Recognition of a SnoaL-like polyketide cyclase by a nanobody

The site on this SnoaL-like polyketide cyclase, from an unclassified Chloroflexota bacterium, posed a problem of mixed chemistry. Flexible methionines and branched hydrocarbon side chains lay beside charged helical residues and the backbone of a strand. A binder had to cover the nonpolar surface without leaving buried polar groups short of partners.

Target sequence: MSGEENKALVRRYLDAISGKPKPTSILDQFLSDEILKRHIAETEFGFPNYEIIAEEMLADGDKVMVKVLIRGVHRGNFMGIPATGKQIEALGALIYTITNGKISDHWMLADSMTMMQQLGVIPVQEA

Starting nanobody sequence: EVQLVESGGGVVQPGGSLRLSCVASRINFELAIMAWYRQTPGNQRDWLATIFLLGYTKYADSVKGRFTVSRDNAKNTVYLQMNSLRPEDTALYYCRDAEHGYWGQGTLVTVSS

Predicted structure:
């Protein structure tokens, strides 16, 4: 598939889940990556209907790199942290690998320091 | 591929202590959020402790005061120090990369008199 076709797939995927429930039936339409599906389910449990907003998207070969903004409200257990009711807003990056019209693998990195500060696990550093 | 390898399990008397280790590879360990869980047969894995960036920690009520999680970033290792062990602490103990969802294979702890 072309880079434009791969970006369109990733755009459709993110649009289908951002700010919405993320049932297995929807995830299976876009993903063959089992680790990513489990990660999404766990994050959705912690942050129901969390947003994942593409800010920039680049394609090269079978890969799509996305700069994302992640937003949600902490209403379920997440990483051992009981619900805090606090809002998160943090940047992240993903590289999706596309195989046979589905996302088959990923790499991701999130701004965990910002998220943990927003949840009150890590103090905000003073100047 | 991420690998997490637990060790340090064994048989110990009630009131005794054990230190578990988990060596992680192929992750940026200094930024990793690491956790310990345990599982008894027929039950779900129970969360025990999480260690965050900069060494901040959270504990389940059942182990607070008895268990201590720590990390050595130079060795890519997270530890679980278990003190004042009880027969109900008998379980298979797992470490986890909590952010990315990777699990180790587990190490068995048996507390028996």
């Amino acid at each position: 598939m072309s880079g434009e076709e791969n970006k369109a797939l990733v755009r459709r995927y993110l649009d289908a889940i951002s700010g919405k429930p993320k049932p297995t039936s929807i995830l299976d339409q876009f993903l063959s990556d089992e680790i990513l599906k489990r990660h999404i389910a766990e994050t959705e449990f912690g942050f129901p209907n969390y947003e994942i907003i593409a800010e920039e998207m680049l394609a090269d070969g079978d890969k799509v790199m996305v700069k994302v903004l992640i937003r949600g409200v902490h209403r379920g257990n997440f990483m051992g942290i009981p619900a805090t009711g606090k809002q998160i807003e943090a940047l992240g990056a993903l590289i999706y690998t596309i195989t046979n019209g589905k996302i088959s693998d990923h790499w991701m990195l999130a701004d965990s320091m910002t998220m943990m500060q927003q949840l009150g696990v890590i103090p905000v550093q003073e100047a | 591929e991420v690998q997490l390898v637990e060790s340090g399990g064994g048989v110990v008397q009630p009131g005794g202590s054990l230190r578990l280790s988990c060596v992680a590879s192929r992750i940026n360990f200094e930024l990793a959020i690491m956790a310990w869980y345990r599982q008894t047969p027929g039950n779900q894995r129970d969360w025990l402790a999480t260690i965050f960036l900069l060494g901040y920690t959270k504990y389940a009520d059942s182990v607070k005061g008895r268990f201590t999680v720590s990390r050595d970033n130079a060795k890519n290792t997270v530890y679980l120090q278990m003190n004042s062990l009880r027969p109900e602490d008998t379980a298979l103990y797992y470490c986890r990369d909590a952010e990315h969802g990777y699990w180790g294979q587990g190490t068995l702890v048996t507390v028996s008199s």

All structures and outcomes here are a structural model's predictions, unverified by experiment. Residues are numbered sequentially along each chain, not by an antibody convention. Each mutant was made from the best design so far, called the parent.

At the start, the binder's CDR1 and CDR2 loops covered the target's loop at Met79 to Ile81 and its nonpolar surface from Met113 to Pro123. CDR3 reached target Ile35, His39, Glu42 and Met108.

1. Following replacement of Glu99 with Asn in CDR3, the target was predicted to be bound less well than by the parent. The glutamate had lain against target Met79 and hydrogen-bonded to Ser112, while its backbone bonded to His39. The shorter asparagine may have lacked the necessary reach, but the mutant could not be placed reliably. The parent was kept.

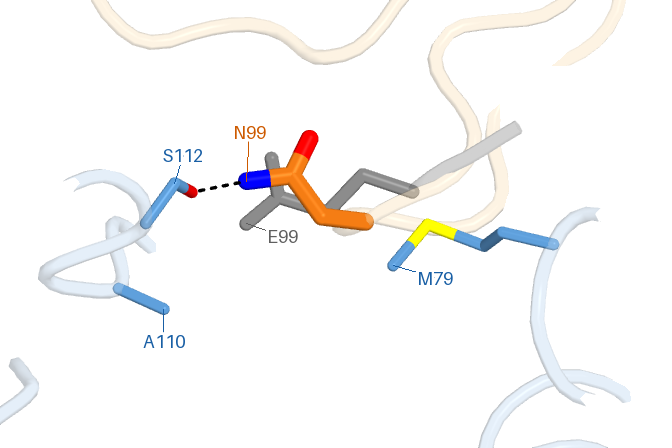
Glu99 to Asn beside target Met79, Ala110 and Ser112, with the old side chain gray, the new one orange and target residues blue. The close-ups each come from a single predicted structure, whose polar contacts are dashed; the text counts only contacts that most of the models share.

2. The mutant combining Phe52 to Ala, Tyr56 to Ile and Arg96 to Lys showed a large predicted loss in affinity. In CDR2, Phe52 had covered target Ile81, Met116 and Val121, and Tyr56 had met Ile122 and Pro123; in CDR3, Arg96 had formed a salt bridge with target Glu42. No dependable complex emerged. Removing two aromatic rings and shortening the cation could each have contributed, and none of the replacements was retained.

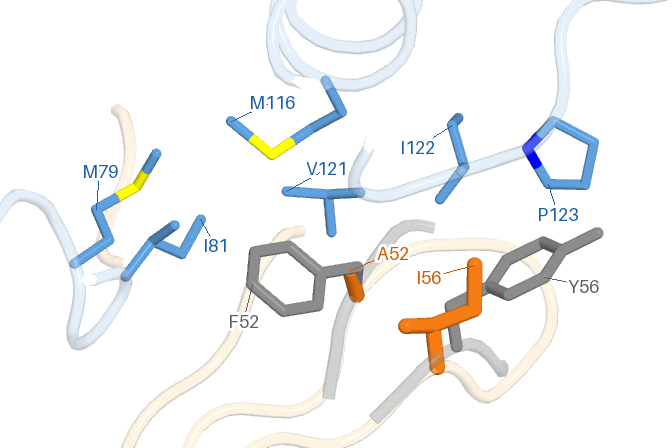
Tyr56 to Ile and Phe52 to Ala, with target Ile81, Met116, Val121, Ile122 and Pro123.

3. The binder bearing Ile33 to Ser and Glu99 to Asn fell far below the parent in the predictions and was discarded. Ile33, in CDR1, had rested on target Met79 and Met116. The new binding geometry was uncertain, but the loss exceeded that from Asn99 alone, suggesting that a small polar serine covered these methionines poorly.

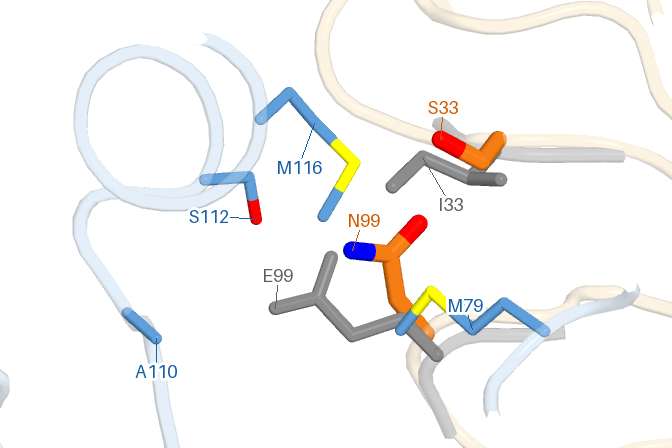
Glu99 to Asn and Ile33 to Ser, laid onto the parent's pose, with target Met79, Ala110, Ser112 and Met116.

4. With Tyr56 changed to Trp, the target was expected to be bound far less well, and the parent stood. The tyrosine had fitted against target Ile122 and Pro123, whereas the mutant had no trustworthy placement. Aromatic character was evidently insufficient, and the shape of the ring may have mattered.

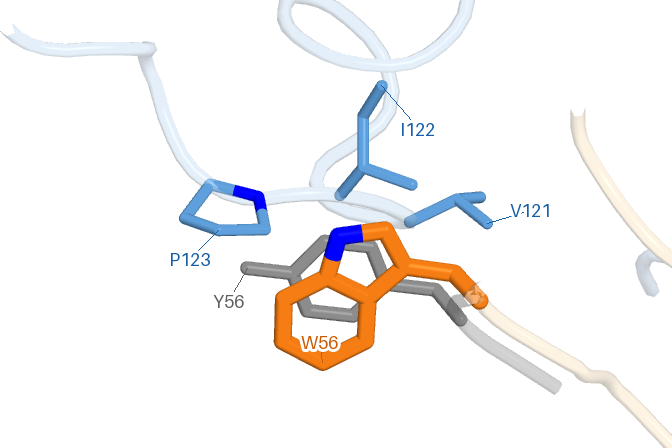
Tyr56 to Trp, with target Val121, Ile122 and Pro123.

5. The combination of Leu54 to Trp, His100 to Asn and Tyr102 to Trp gave a predicted gain in affinity and became the parent. In CDR2, Leu54 had reached only target Met113; the broad indole also spanned Ser112, Met116 and Ile122. In CDR3, Asn100 kept the histidine's contact with target Met108, bonded to that residue's backbone, and used its own backbone to bond to target His106. Trp102, like the tyrosine, lay on target Ile35. Wider nonpolar coverage and pairing with the strand plausibly outweighed Thr50's lost bond to target Met79 and Phe52's lost contacts with Ile81 and Val121, although no replacement was tested alone.

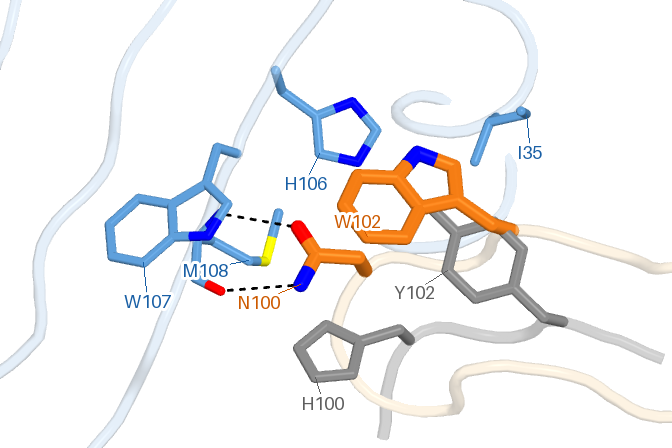
His100 to Asn and Tyr102 to Trp, with target Ile35, His106, Trp107 and Met108.

6. The binder bearing Gly101 to Met underperformed the parent by a wide computed margin and was dropped. This CDR3 glycine had only grazed target Ile35. Methionine reached target Arg38 and Glu42, but neighbouring Asn100 lost its bond to target His106, and Glu99 left Ala110. A bulky side chain here probably disturbed the loop's fit against the strand.

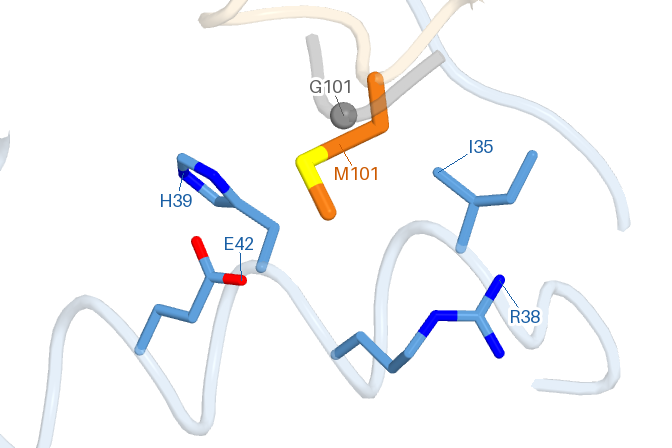
Gly101 to Met, with target Ile35, Arg38, His39 and Glu42.

7. Following replacement of Ile33 with Gln, the target was predicted to be bound less well, so isoleucine stayed. Its contact with target Met79 gave way to a glancing approach to Ser112. As with serine earlier, a polar group seemed a poor substitute for hydrocarbon beside the methionine.

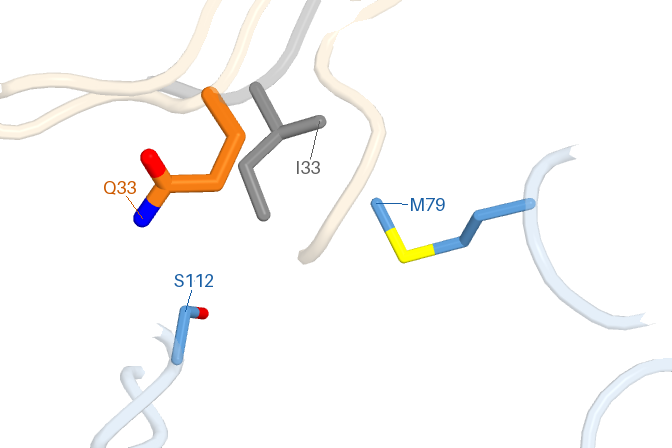
Ile33 to Gln, with target Met79 and Ser112.

8. Asn100 to Asp together with Gly101 to His brought a large predicted loss in affinity, and neither was kept. The parent's Asn100 had bonded to target His106 and Met108; the mutant's arrangement was unresolved. Aspartate lacks the amide's hydrogen-bond donor, and histidine again put bulk at the glycine position, so either could have been responsible.

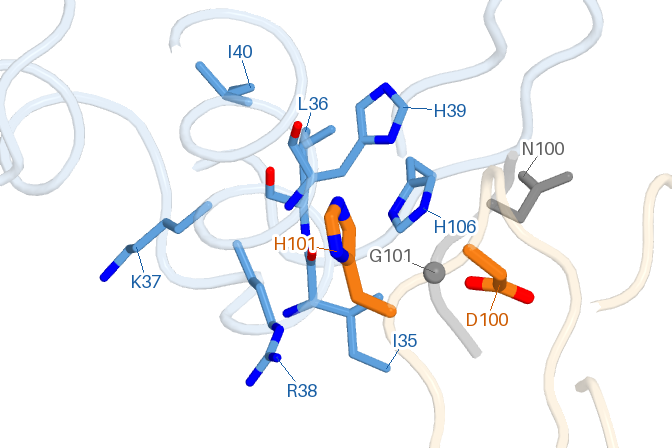
Asn100 to Asp and Gly101 to His, laid onto the parent's pose, with target Ile35, Arg38, His39 and His106.

9. The binder bearing Asn28 to Asp and Lys58 to Val outperformed the parent in the model and succeeded it. In CDR1, Asp28 just reached target Trp107, where asparagine had made no stable contact. In CDR2, Val58 met target Gly80 as well as the Ile81 touched by lysine, and Thr50 regained its bond to the backbone of target Met79, although Glu99 left Ala110. A compact nonpolar residue may have seated this loop better, but the two contributions were not separated.

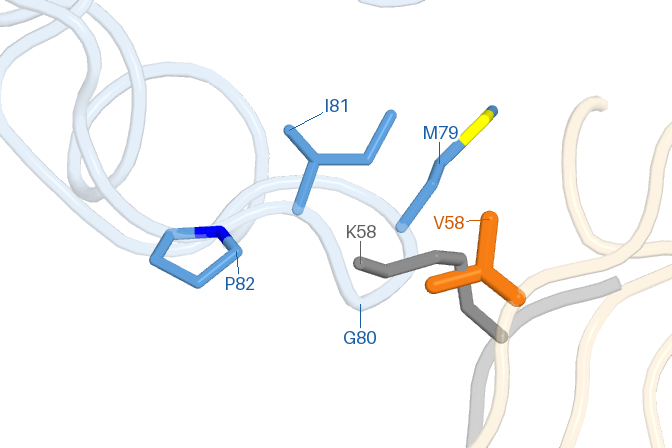
Lys58 to Val, with target Met79, Gly80, Ile81 and Pro82.

10. After Arg96 to Tyr and Gly101 to Lys, the target was expected to be bound far less well, and the parent remained. No reliable complex was obtained. Neutral tyrosine could not reproduce the salt bridge to target Glu42, but the glycine had also been replaced, and methionine there had been very costly by itself.

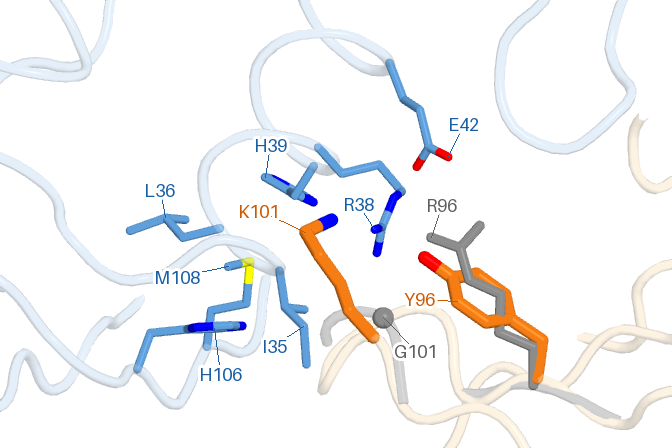
Arg96 to Tyr and Gly101 to Lys, laid onto the parent's pose, with target Ile35, Arg38, His39, Glu42 and Met108.

11. The mutant with Leu31 to Thr and Glu99 to Asp suffered a large predicted loss in affinity and was set aside. Leu31, in CDR1, had leaned on target Leu109, which threonine scarcely reached. Asp99 kept the backbone bond to target His39 but gave up the glutamate's contacts with Met108 and Leu109 and its bond to the Ala110 backbone. Both shorter side chains apparently left the strand less well covered.

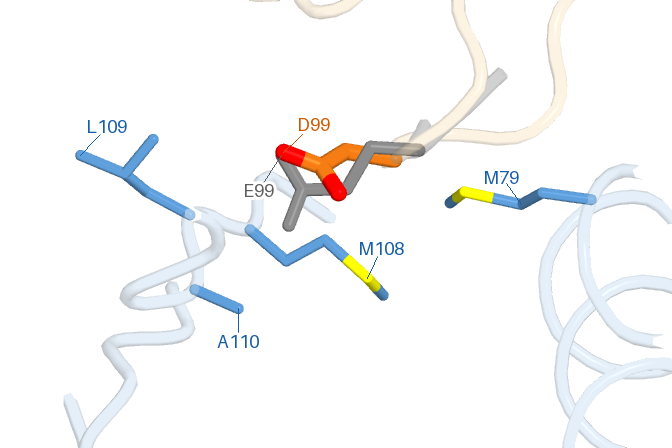
Glu99 to Asp, with target Met79, Met108, Leu109 and Ala110.

12. The binder bearing Leu53 to Gly and Trp54 to Asn was predicted to perform far below the parent, which was retained. Position 53 lost only a marginal contact with target Ser112. Asn54 still touched target Met113 but no longer Ser112, Met116 or Ile122. The missing indole was the likelier cause, though glycine could also have loosened CDR2.

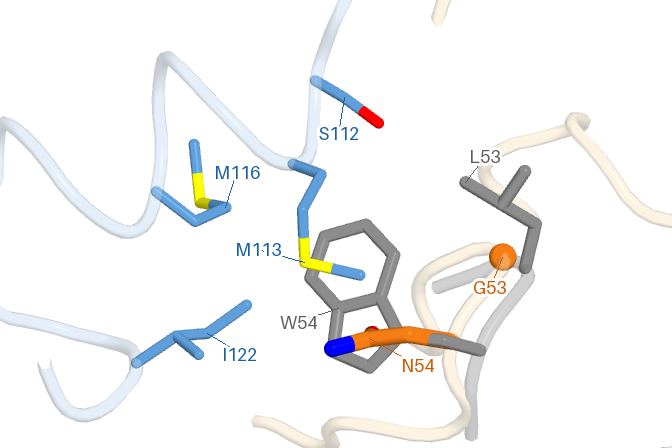
Trp54 to Asn and Leu53 to Gly, with target Ser112, Met113, Met116 and Ile122.

13. Following Ala98 to Ile and Trp102 to Tyr, both in CDR3, the target was predicted to be bound less well, and neither was adopted. Ile98 met target Met79 more fully than alanine had, and Tyr102 settled on Ile35, where tryptophan had by then only brushed Ile35, His106 and Trp107. However, Glu99 left target Leu109 and Asn100 lost its bond to His106. Local gains apparently came at the expense of the fit to the strand.

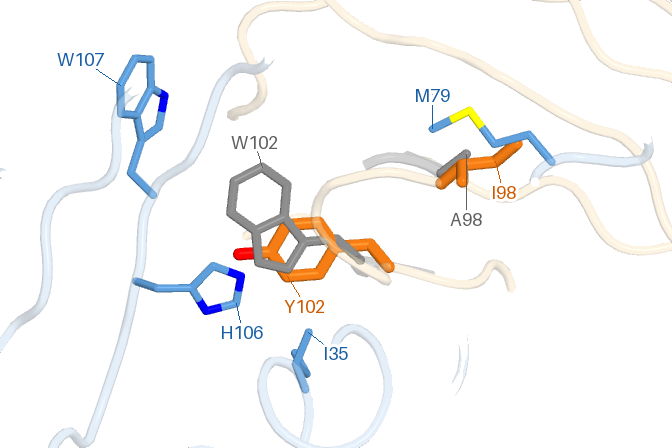
Trp102 to Tyr and Ala98 to Ile, with target Ile35, Met79, His106 and Trp107.

14. Glu99 to Leu gave a predicted gain in affinity, and this mutant became the parent. Leucine kept the backbone bond to target His39 and nestled among Met79, Met108, Leu109 and Ala110, while Asp28 gained a hydrogen bond to target Trp107. The glutamate's bond to the Ala110 backbone proved dispensable. This largely nonpolar recess probably rewarded hydrocarbon bulk without the cost of stripping water from a charge, which would also explain the poor showing of the shorter, polar Asn and Asp.

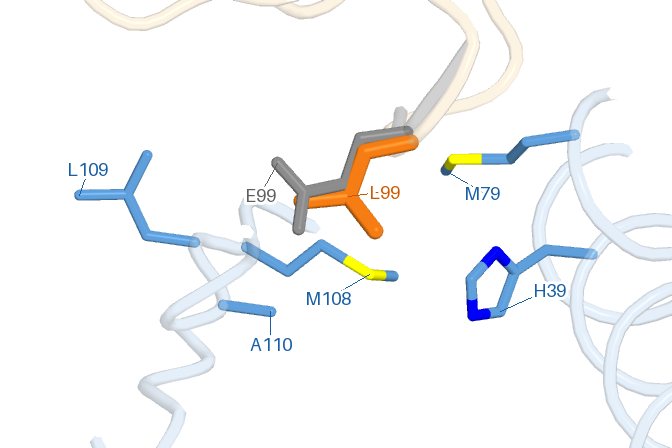
Glu99 to Leu, with target His39, Met79, Met108, Leu109 and Ala110.

15. The binder bearing Trp54 to Tyr and Val58 to Asn fell far short of the parent in the predictions and was not carried forward. Asn58 turned a light contact into a hydrogen bond with the backbone of target Gly80. However, Tyr54 retained only target Met113, and Asp28 lost its bond to Trp107. A single ring seemed too small for the patch, although Asn58 may have shared the cost.

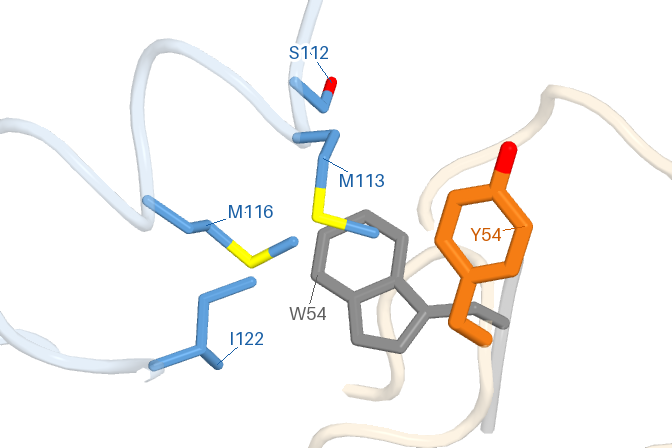
Trp54 to Tyr, with target Ser112, Met113, Met116 and Ile122.

16. Following Glu30 to Ala, Ile33 to Val and Leu99 to Asn, the target was expected to be bound less well, and the parent was kept. Position 30, in CDR1, made no lasting contact in either form. Val33 lost target Met79, Asn99 only skimmed His39, Met108 and Leu109, and Trp54 left Met116. Reduced nonpolar coverage was the probable cause, in keeping with earlier replacements at 33 and 99.

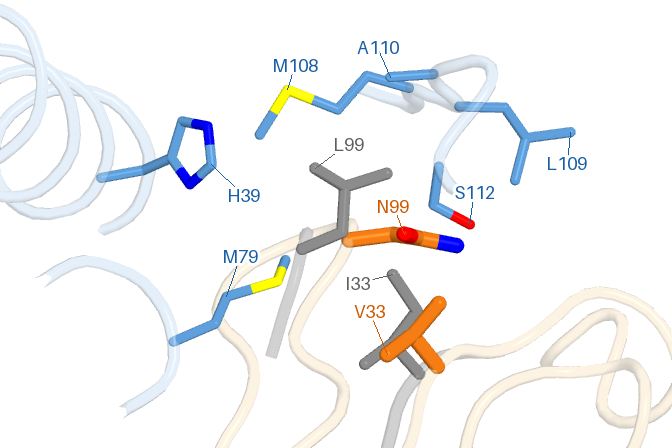
Leu99 to Asn and Ile33 to Val, with target His39, Met79, Met108, Leu109, Ala110 and Ser112.

The best design was mutant 14, which had a confidently modelled interface and far better predicted binding than the starting nanobody. It carried Asn28 to Asp, Leu54 to Trp, Lys58 to Val, Glu99 to Leu, His100 to Asn and Tyr102 to Trp.

Final sequence: EVQLVESGGGVVQPGGSLRLSCVASRIDFELAIMAWYRQTPGNQRDWLATIFLWGYTVYADSVKGRFTVSRDNAKNTVYLQMNSLRPEDTALYYCRDALNGWWGQGTLVTVSS

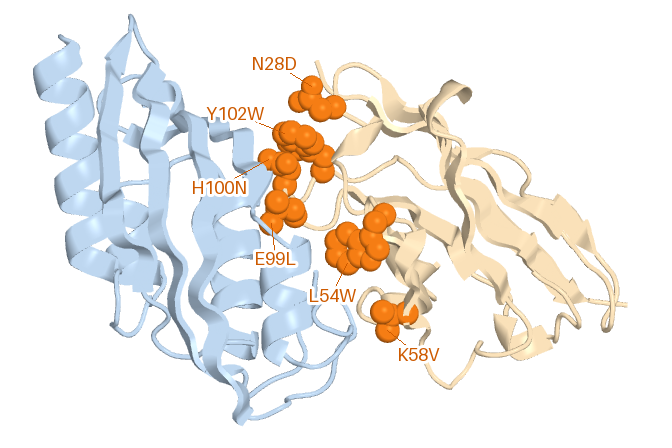
The final complex, with the target pale blue, the binder pale orange and side chains that differ from the start as orange spheres.

The predictions favored well-fitted nonpolar side chains at the core of this interface. Single replacements supported leucine at binder position 99, between target Met79 and the strand; isoleucine at 33, against Met79; tyrosine at 56, beside Ile122; and glycine at 101. Combined replacements pointed, less directly, to a broad tryptophan at 54 over target Met113, Met116 and Ile122, an aromatic ring at 52, leucine at 31 and compact valine at 58. Around this core, the favored design paired binder Asn100 with target His106 and Met108, Arg96 with Glu42, Asp28 with Trp107, and Thr50 with the Met79 backbone. The models disfavored polar residues at 33, short polar ones at 99, smaller ones at 54, tryptophan at 56 and bulk at 101, and added contacts did not compensate when CDR3 lost its hold on the strand.